User: The target is Glutaredoxin-1: MTITIYGRDNCSYCKRAVELAKQLKGHGYGDYEYIDITSAGINKETLSNLVGKPVDTIPQIFIHGEHIGGYTEFAALVSTL
The starting nanobody is: QVQLQESGGGSVQAGGSLRLSCVASGSTSPFELMDWYRQAPGKQRELVAGIDVDGITLYGDFVKGRFTISRDNAKNTVYLQMDSLKPEDTAVYYCAADQSANPSDDYDYWGHGTQVTVSS

Predicted complex (target, then binder):
């Protein structure tokens, strides 16, 4: 898996991030993995530790294990392809 | 109070076109997101197209260039031009709007939906 999205269902930008990840599959990326933070028991502190810095929002996106950022940063990346 | 009102649905033959409109009333400022979803019987609701306040668009993977979203901020209206319609496009189409800049929240408003039926 080359794209990982941390999000939850009741989140407009998380839903949009999933659609962006689907589009990347057609551009040389693999399948995406979606981690529902509620189901996974991931709180704000755990997510910040995974990112390596404080974060207050979802979604949070990783590509090849590297933190890209949230929705805005992910959308900017997709727009360059 | 904000209300979303979809229109433009109906029945059409495969290969035909429809233009959906969603008018937001009761708001004095543009919405951050104005997006279209659809739901066919027995299926989950899925994103069709979205457009943000800056005009940046997003399309569901299945659209494949057949649909075009646009918005008129002065009228608080979003449009979905649907061309080359297929029977699998048959669904209820919903408008969704998000006024908040908070990226962790869900859409603030949903419309009641408009039926699109595509016959072979």
């Amino acid at each position: 898996m080359t794209i990982t999205i941390y999000g939850r269902d009741n989140c407009s930008y998380c839903k949009r991030a999933v659609e962006l990840a689907k589009q990347l599959k057609g551009h040389g990326y693999g399948d995406y993995e979606y981690i529902d933070i509620t189901s996974a028991g991931i709180n704000k502190e755990t997510l910040s530790n995974l990112v390596g810095k404080p974060v207050d929002t979802i979604p949070q996106i990783f590509i090849h294990g590297e933190h890209i950022g949230g929705y805005t940063e992910f959308a900017a990346l997709v727009s360059t392809l | 109070q904000v209300q979303l009102q979809e229109s433009g649905g109906g029945s059409v033959q495969a290969g035909g076109s429809l233009r959906l409109s969603c008018v937001a009333s009761g708001s004095t400022s543009p919405f951050e997101l104005m997006d279209w979803y659809r739901q066919a019987p027995g299926k989950q609701r899925e994103l069709v197209a979205g457009i943000d306040v800056d005009g940046i668009t997003l399309y569901g993977d299945f659209v494949k260039g057949r649909f075009t979203i646009s918005r008129d901020n002065a009228k608080n209206t979003v449009y979905l031009q649907m061309d080359s319609l297929k029977p699998e496009d048959t669904a209820v189409y919903y408008c969704a709007a998000d006024q908040s800049a908070n990226p962790s929240d869900d859409y603030d408003y949903w419309g009641h939906g408009t039926q699109v039926t595509v016959s072979s």

Reply: All structures and binding effects here are computed predictions, not experimental measurements.

User: Numbering sequentially along each chain, what does D35L do to the nanobody? Its Asp35, in CDR1, forms a salt bridge with target Arg16.

Reply: The replacement is predicted to destabilize the complex severely, leaving no reliable pose. Leucine cannot pair with arginine's positive charge, which probably explains the loss.

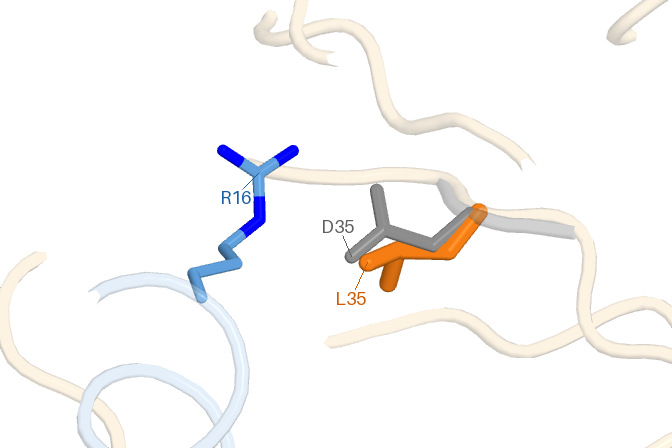
D35L overlaid on the template's pose near target Arg16, with the old side chain gray, the new one orange and target residues blue. Here and below, any dashes link polar atoms that lie close in one sampled model; a bond that most other predictions lack is treated as absent in the text.

User: What about L33W? Leu33, also in CDR1, rests against target Tyr13 and Arg16.

Reply: Computed binding goes down sharply, and the nanobody's placement becomes uncertain. Tryptophan's double ring may fit poorly against this helix.

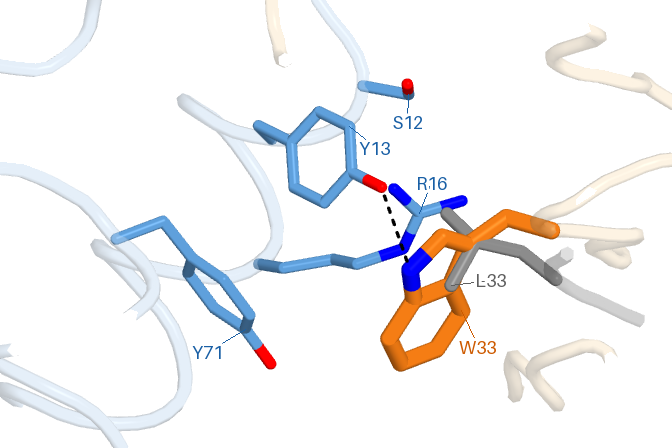
L33W with target Ser12, Tyr13, Arg16 and Tyr71.

User: Consider D52N/L58M/D98W/S104P. In CDR2, Asp52 grazes target Arg16, and Leu58 contacts target Arg16 and Leu20. In CDR3, Asp98 hydrogen-bonds to target Ser12, and Ser104 to target Arg8 and Ile58.

Reply: Predicted affinity falls steeply, with no dependable pose. Proline restricts the backbone and lacks serine's hydroxyl, while tryptophan adds bulk, but no single replacement can be blamed.

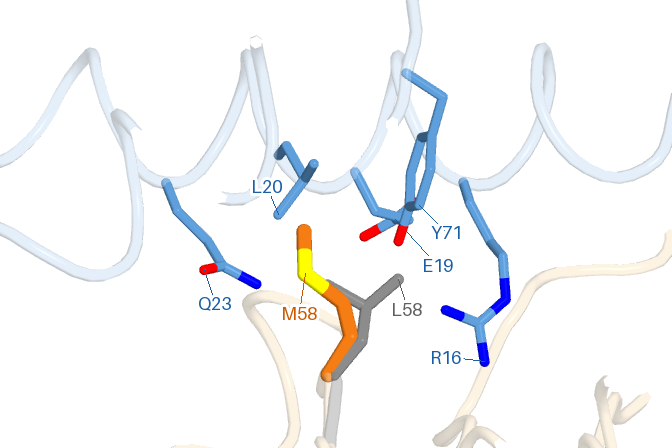
L58M overlaid on the template's pose near target Arg16, Glu19, Leu20, Gln23 and Tyr71.

User: Does L33M change things where Leu33 meets target Tyr13 and Arg16?

Reply: It is predicted to impair binding greatly, and no convincing arrangement emerges. Methionine is also hydrophobic, so leucine's compact, branched shape may be what matters.

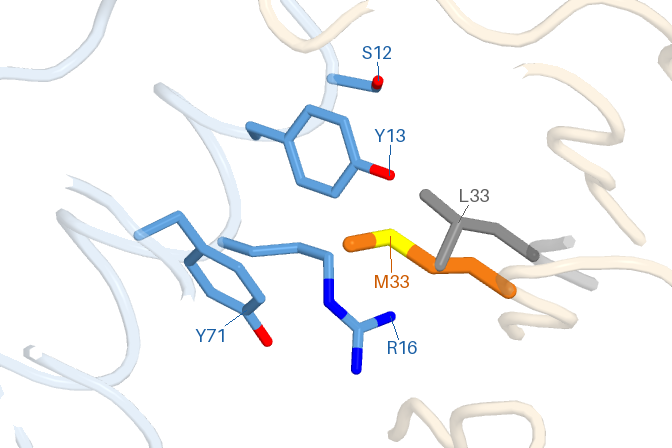
L33M with target Ser12, Tyr13, Arg16 and Tyr71.

User: And L58W, replacing the leucine that lies against target Arg16 and Leu20?

Reply: Computed binding drops a long way, without a trustworthy pose. A broad, rigid ring may be hard to accommodate on this helix face.

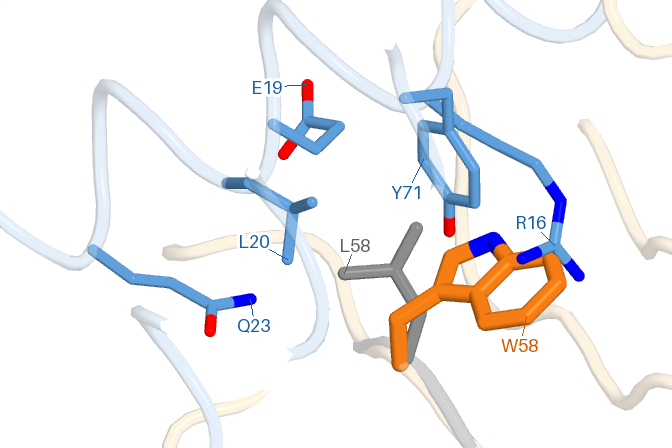
L58W overlaid on the template's pose near target Arg16, Glu19, Leu20, Gln23 and Tyr71.

User: How does I51L/Y59D/S104D/D105N fare? In CDR2, Ile51 brushes target Arg16, and Tyr59's backbone hydrogen-bonds to target Gln23. In CDR3, Ser104 bonds to target Arg8 and Ile58, and Asp105's backbone to target Ser12.

Reply: Predicted affinity is about the same, so the template stays. The hydrogen bonds persist, and Asp104 adds packing against target Ile58. Most of these bonds use the nanobody's backbone, which may explain the tolerance, though opposing effects could cancel.

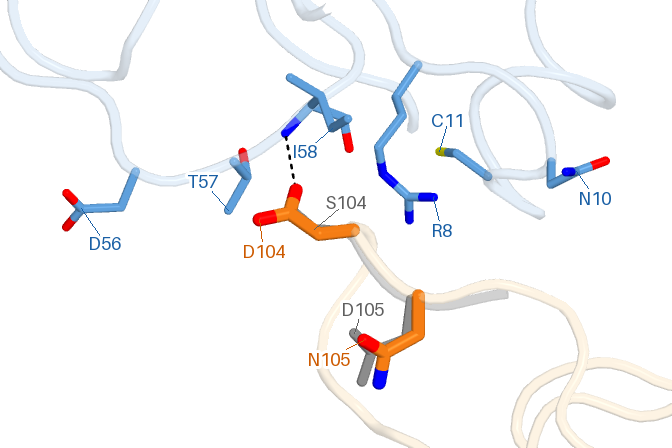
S104D/D105N with target Arg8, Asn10, Cys11, Asp56, Thr57 and Ile58.

User: What of S104N alone? Ser104 bonds through its backbone to target Arg8, and through its side chain to the backbone of target Ile58.

Reply: This is predicted to stabilize the complex, and the variant becomes the template. Asn104 keeps both bonds and adds one to the backbone of target Asp56. Its longer amide side chain probably bridges this loop better than a hydroxyl.

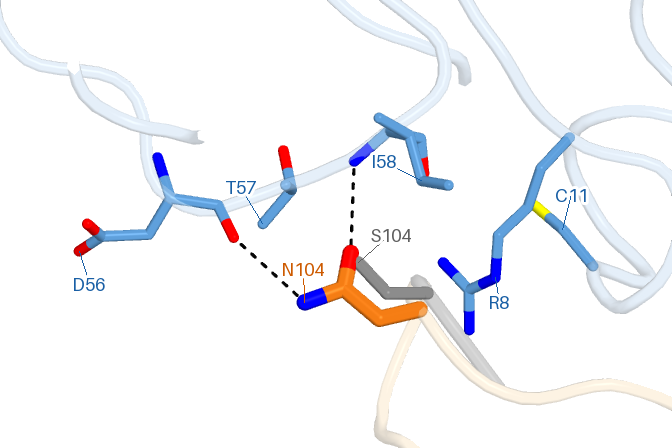
S104N with target Arg8, Cys11, Asp56, Thr57 and Ile58.

User: Take D52R/D98E/P103Y/D106I. Asp52 skims target Arg16, and Asp98 bonds to target Ser12. In CDR3, Pro103 contacts target Tyr13 and Thr57, while Asp106 touches target Asn10 and Cys11, shares a backbone hydrogen bond with the former and forms a salt bridge with target Lys15.

Reply: Together they are predicted to impair binding badly, and the pose is unresolved. Losing the salt bridge, adding positive charge near target Arg16 or enlarging the proline could each contribute.

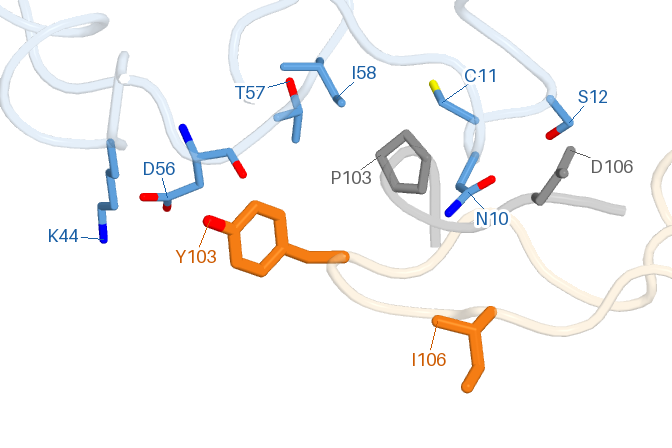
P103Y/D106I overlaid on the template's pose near target Asn10, Cys11, Ser12, Lys44, Asp56, Thr57 and Ile58.

User: What happens with T28S/E32I/L58M/D105S? In CDR1, Thr28 has no consistent target contact, and Glu32 just reaches target Tyr13. Leu58 sits on target Arg16 and Leu20, and Asp105's backbone bonds to target Ser12.

Reply: Predicted affinity rises, and all four are carried into the template. Met58 also reaches target Glu19, Ser105 keeps the backbone bonds, and Ser28 and Ile32 remain peripheral. Elsewhere, framework Asp61 gains packing against target Gln23, and Asn104 against target Thr57 and Ile58. Flexible methionine may follow the helix better, but it appeared in an earlier variant with much weaker predicted binding, and its own effect is never isolated.

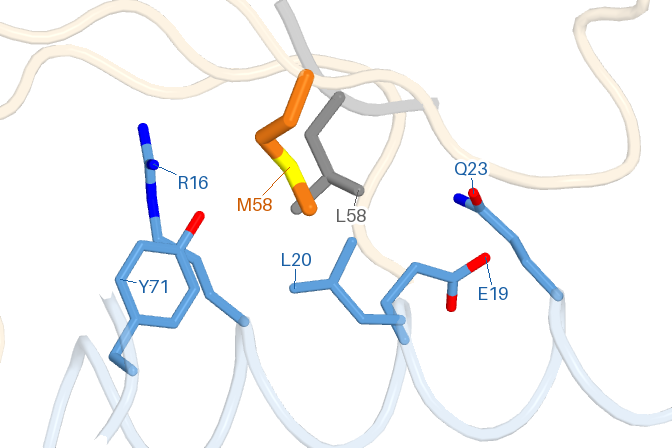
L58M with target Arg16, Glu19, Leu20, Gln23 and Tyr71.

User: How about P103W? In this template, Pro103 leans on target Thr57.

Reply: The replacement is predicted to destabilize the complex strongly, with no clear docking position. Tryptophan may crowd the site, or CDR3 may need proline's rigidity to position neighboring Asn104.

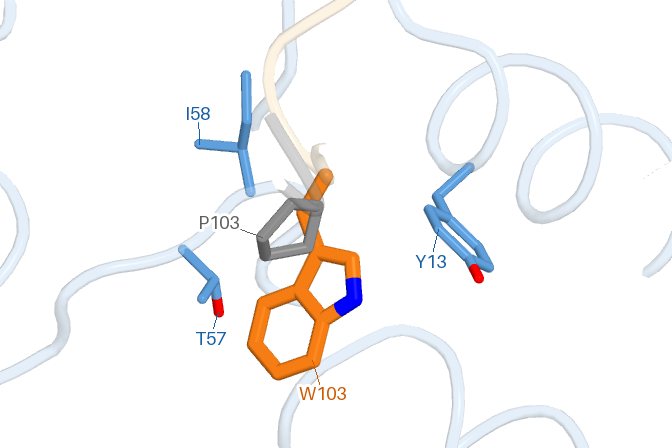
P103W with target Tyr13, Thr57 and Ile58.

User: What does D98V do, given Asp98's hydrogen bond to target Ser12?

Reply: Computed binding goes up, and Val98 joins the template. It loses the bond and only grazes the serine, so contacts do not explain the gain. Perhaps valine avoids the cost of stripping water from a charge, or suits the loop's shape.

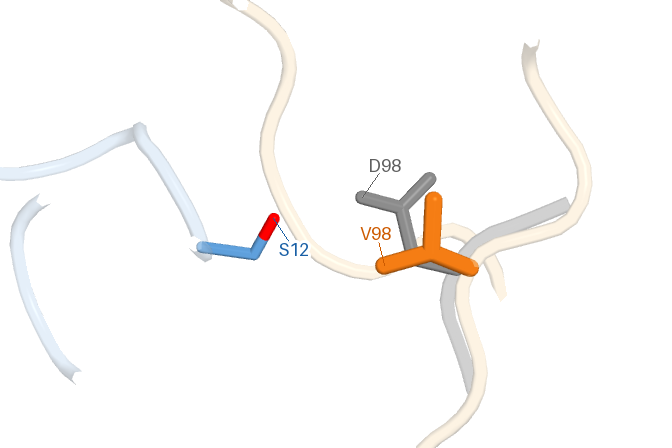
D98V with target Ser12.

User: And I51V, where Ile51 has only a glancing contact with target Arg16?

Reply: Predicted affinity is essentially unchanged, and the template keeps isoleucine. Valine's contact is equally marginal, suggesting that this position tolerates similar aliphatic residues.

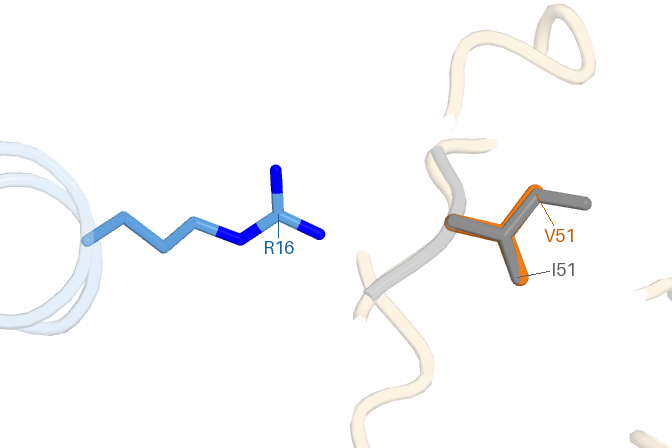
I51V with target Arg16.

User: What about D106H? Asp106 now nestles against target Asn10 and forms a salt bridge with target Lys15.

Reply: Computed binding goes down heavily, and no pose is well supported. Histidine offers the lysine no negative charge, a likely cause that also fits the variant containing Ile106.

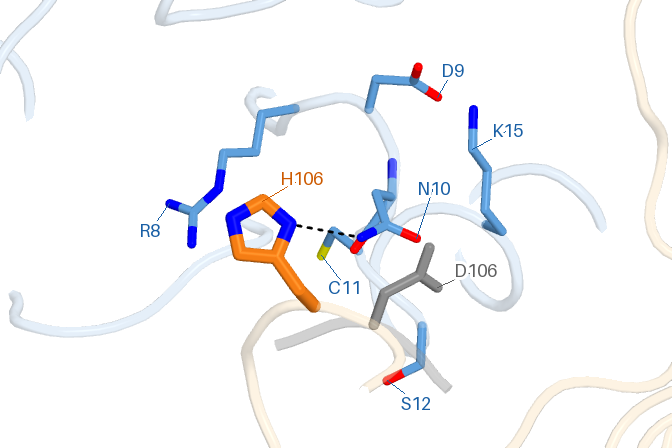
D106H with target Arg8, Asp9, Asn10, Cys11, Ser12 and Lys15.

User: How does Y107K behave? Tyr107, in CDR3, lies against target Ser12.

Reply: A large fall in affinity is predicted, with the placement left in doubt. Lysine removes the flat aromatic surface and may be repelled by target Lys15 and Arg16.

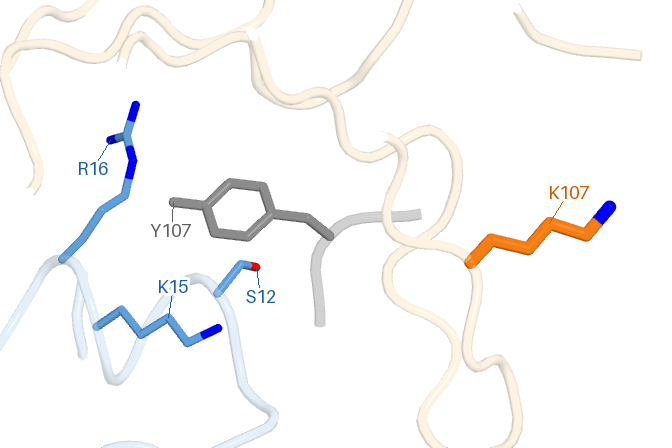
Y107K overlaid on the template's pose near target Ser12, Lys15 and Arg16.

User: What about G50I? Gly50, in CDR2, hardly contacts target Arg16.

Reply: It is predicted to impair binding severely, and no credible pose results. Having no side chain here may leave room for the arginine, room that isoleucine would fill.

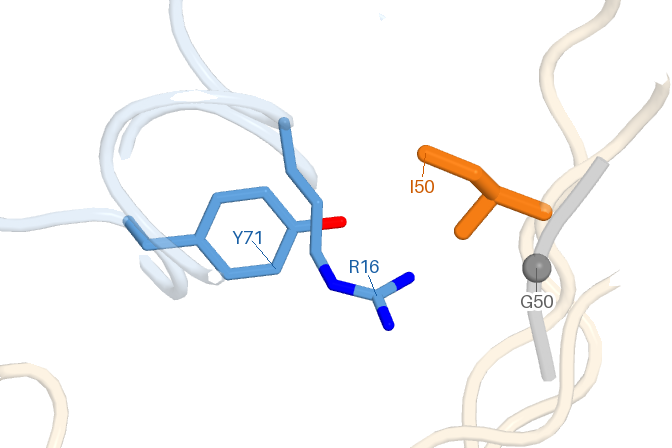
G50I with target Arg16 and Tyr71.

User: And L33F, at the leucine resting on target Tyr13 and Arg16?

Reply: Predicted affinity falls substantially. Phe33 keeps both contacts and adds target Tyr71, but three other packing contacts disappear: framework Leu47 with target Arg16, Asp61 with target Gln23, and Asn104 with target Thr57. The ring may nudge the nanobody out of place. With tryptophan and methionine, this suggests a close preference for leucine's shape.

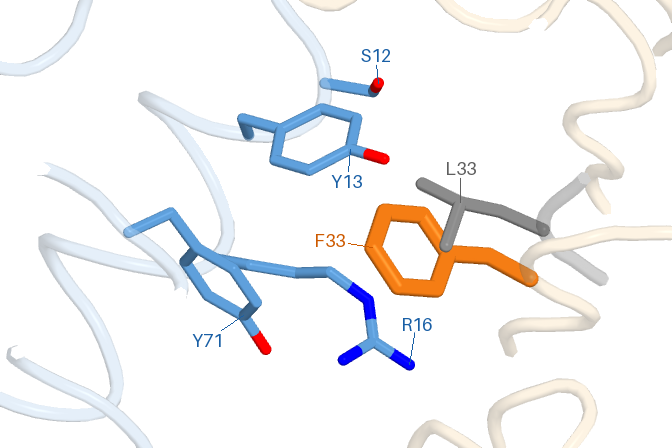
L33F with target Ser12, Tyr13, Arg16 and Tyr71.

User: What does D52V do? Asp52 only brushes target Arg16.

Reply: Computed binding goes down greatly, although valine keeps the same faint contact, so contacts offer no explanation. Aspartate may attract the arginine from a distance or support CDR2's shape. Both earlier variants that replaced it also had much weaker predicted binding, though they carried other changes.

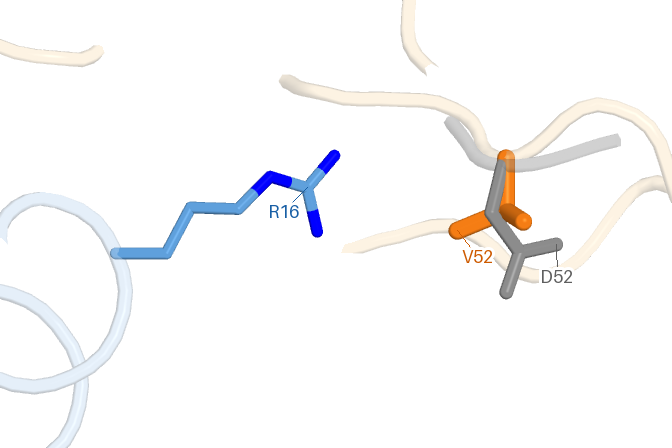
D52V with target Arg16.

User: Which design comes out best overall?

Reply: The template carrying T28S/E32I/L58M/D98V/S104N/D105S has far higher predicted affinity than the start, and a confidently modelled interface. Its sequence is: QVQLQESGGGSVQAGGSLRLSCVASGSSSPFILMDWYRQAPGKQRELVAGIDVDGITMYGDFVKGRFTISRDNAKNTVYLQMDSLKPEDTAVYYCAAVQSANPNSDYDYWGHGTQVTVSS

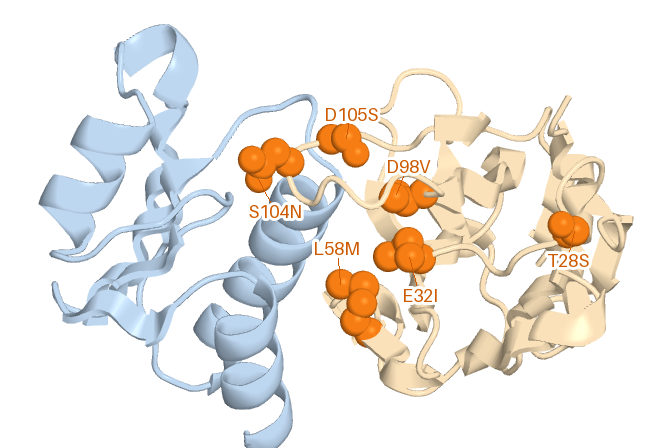
The final complex, with the target pale blue, the nanobody pale orange and side chains that differ from the start as orange spheres.

User: What does this target want from a binder?

Reply: The predictions favor acidic partners for its positive helix residues: Asp35 for target Arg16, and Asp106 for target Lys15. Around that arginine, they favor keeping the binder's Leu33, Gly50 and Asp52, with Leu47 and an aliphatic residue such as Met58 covering the helix.

In CDR3, they favor Pro103 against target Tyr13 and Thr57, Asn104's amide bonding to the backbone of target Asp56 and Ile58, and aromatic Tyr107 against target Ser12. Valine is preferred to aspartate at binder position 98. Binder positions 59, 61 and 105 hydrogen-bond through their backbones, and 59 and 105 appear tolerant of different side chains.

The predictions argue against removing those acidic partners, placing lysine at binder position 107, filling the space at 50, or introducing large rings at 33, 58 or 103.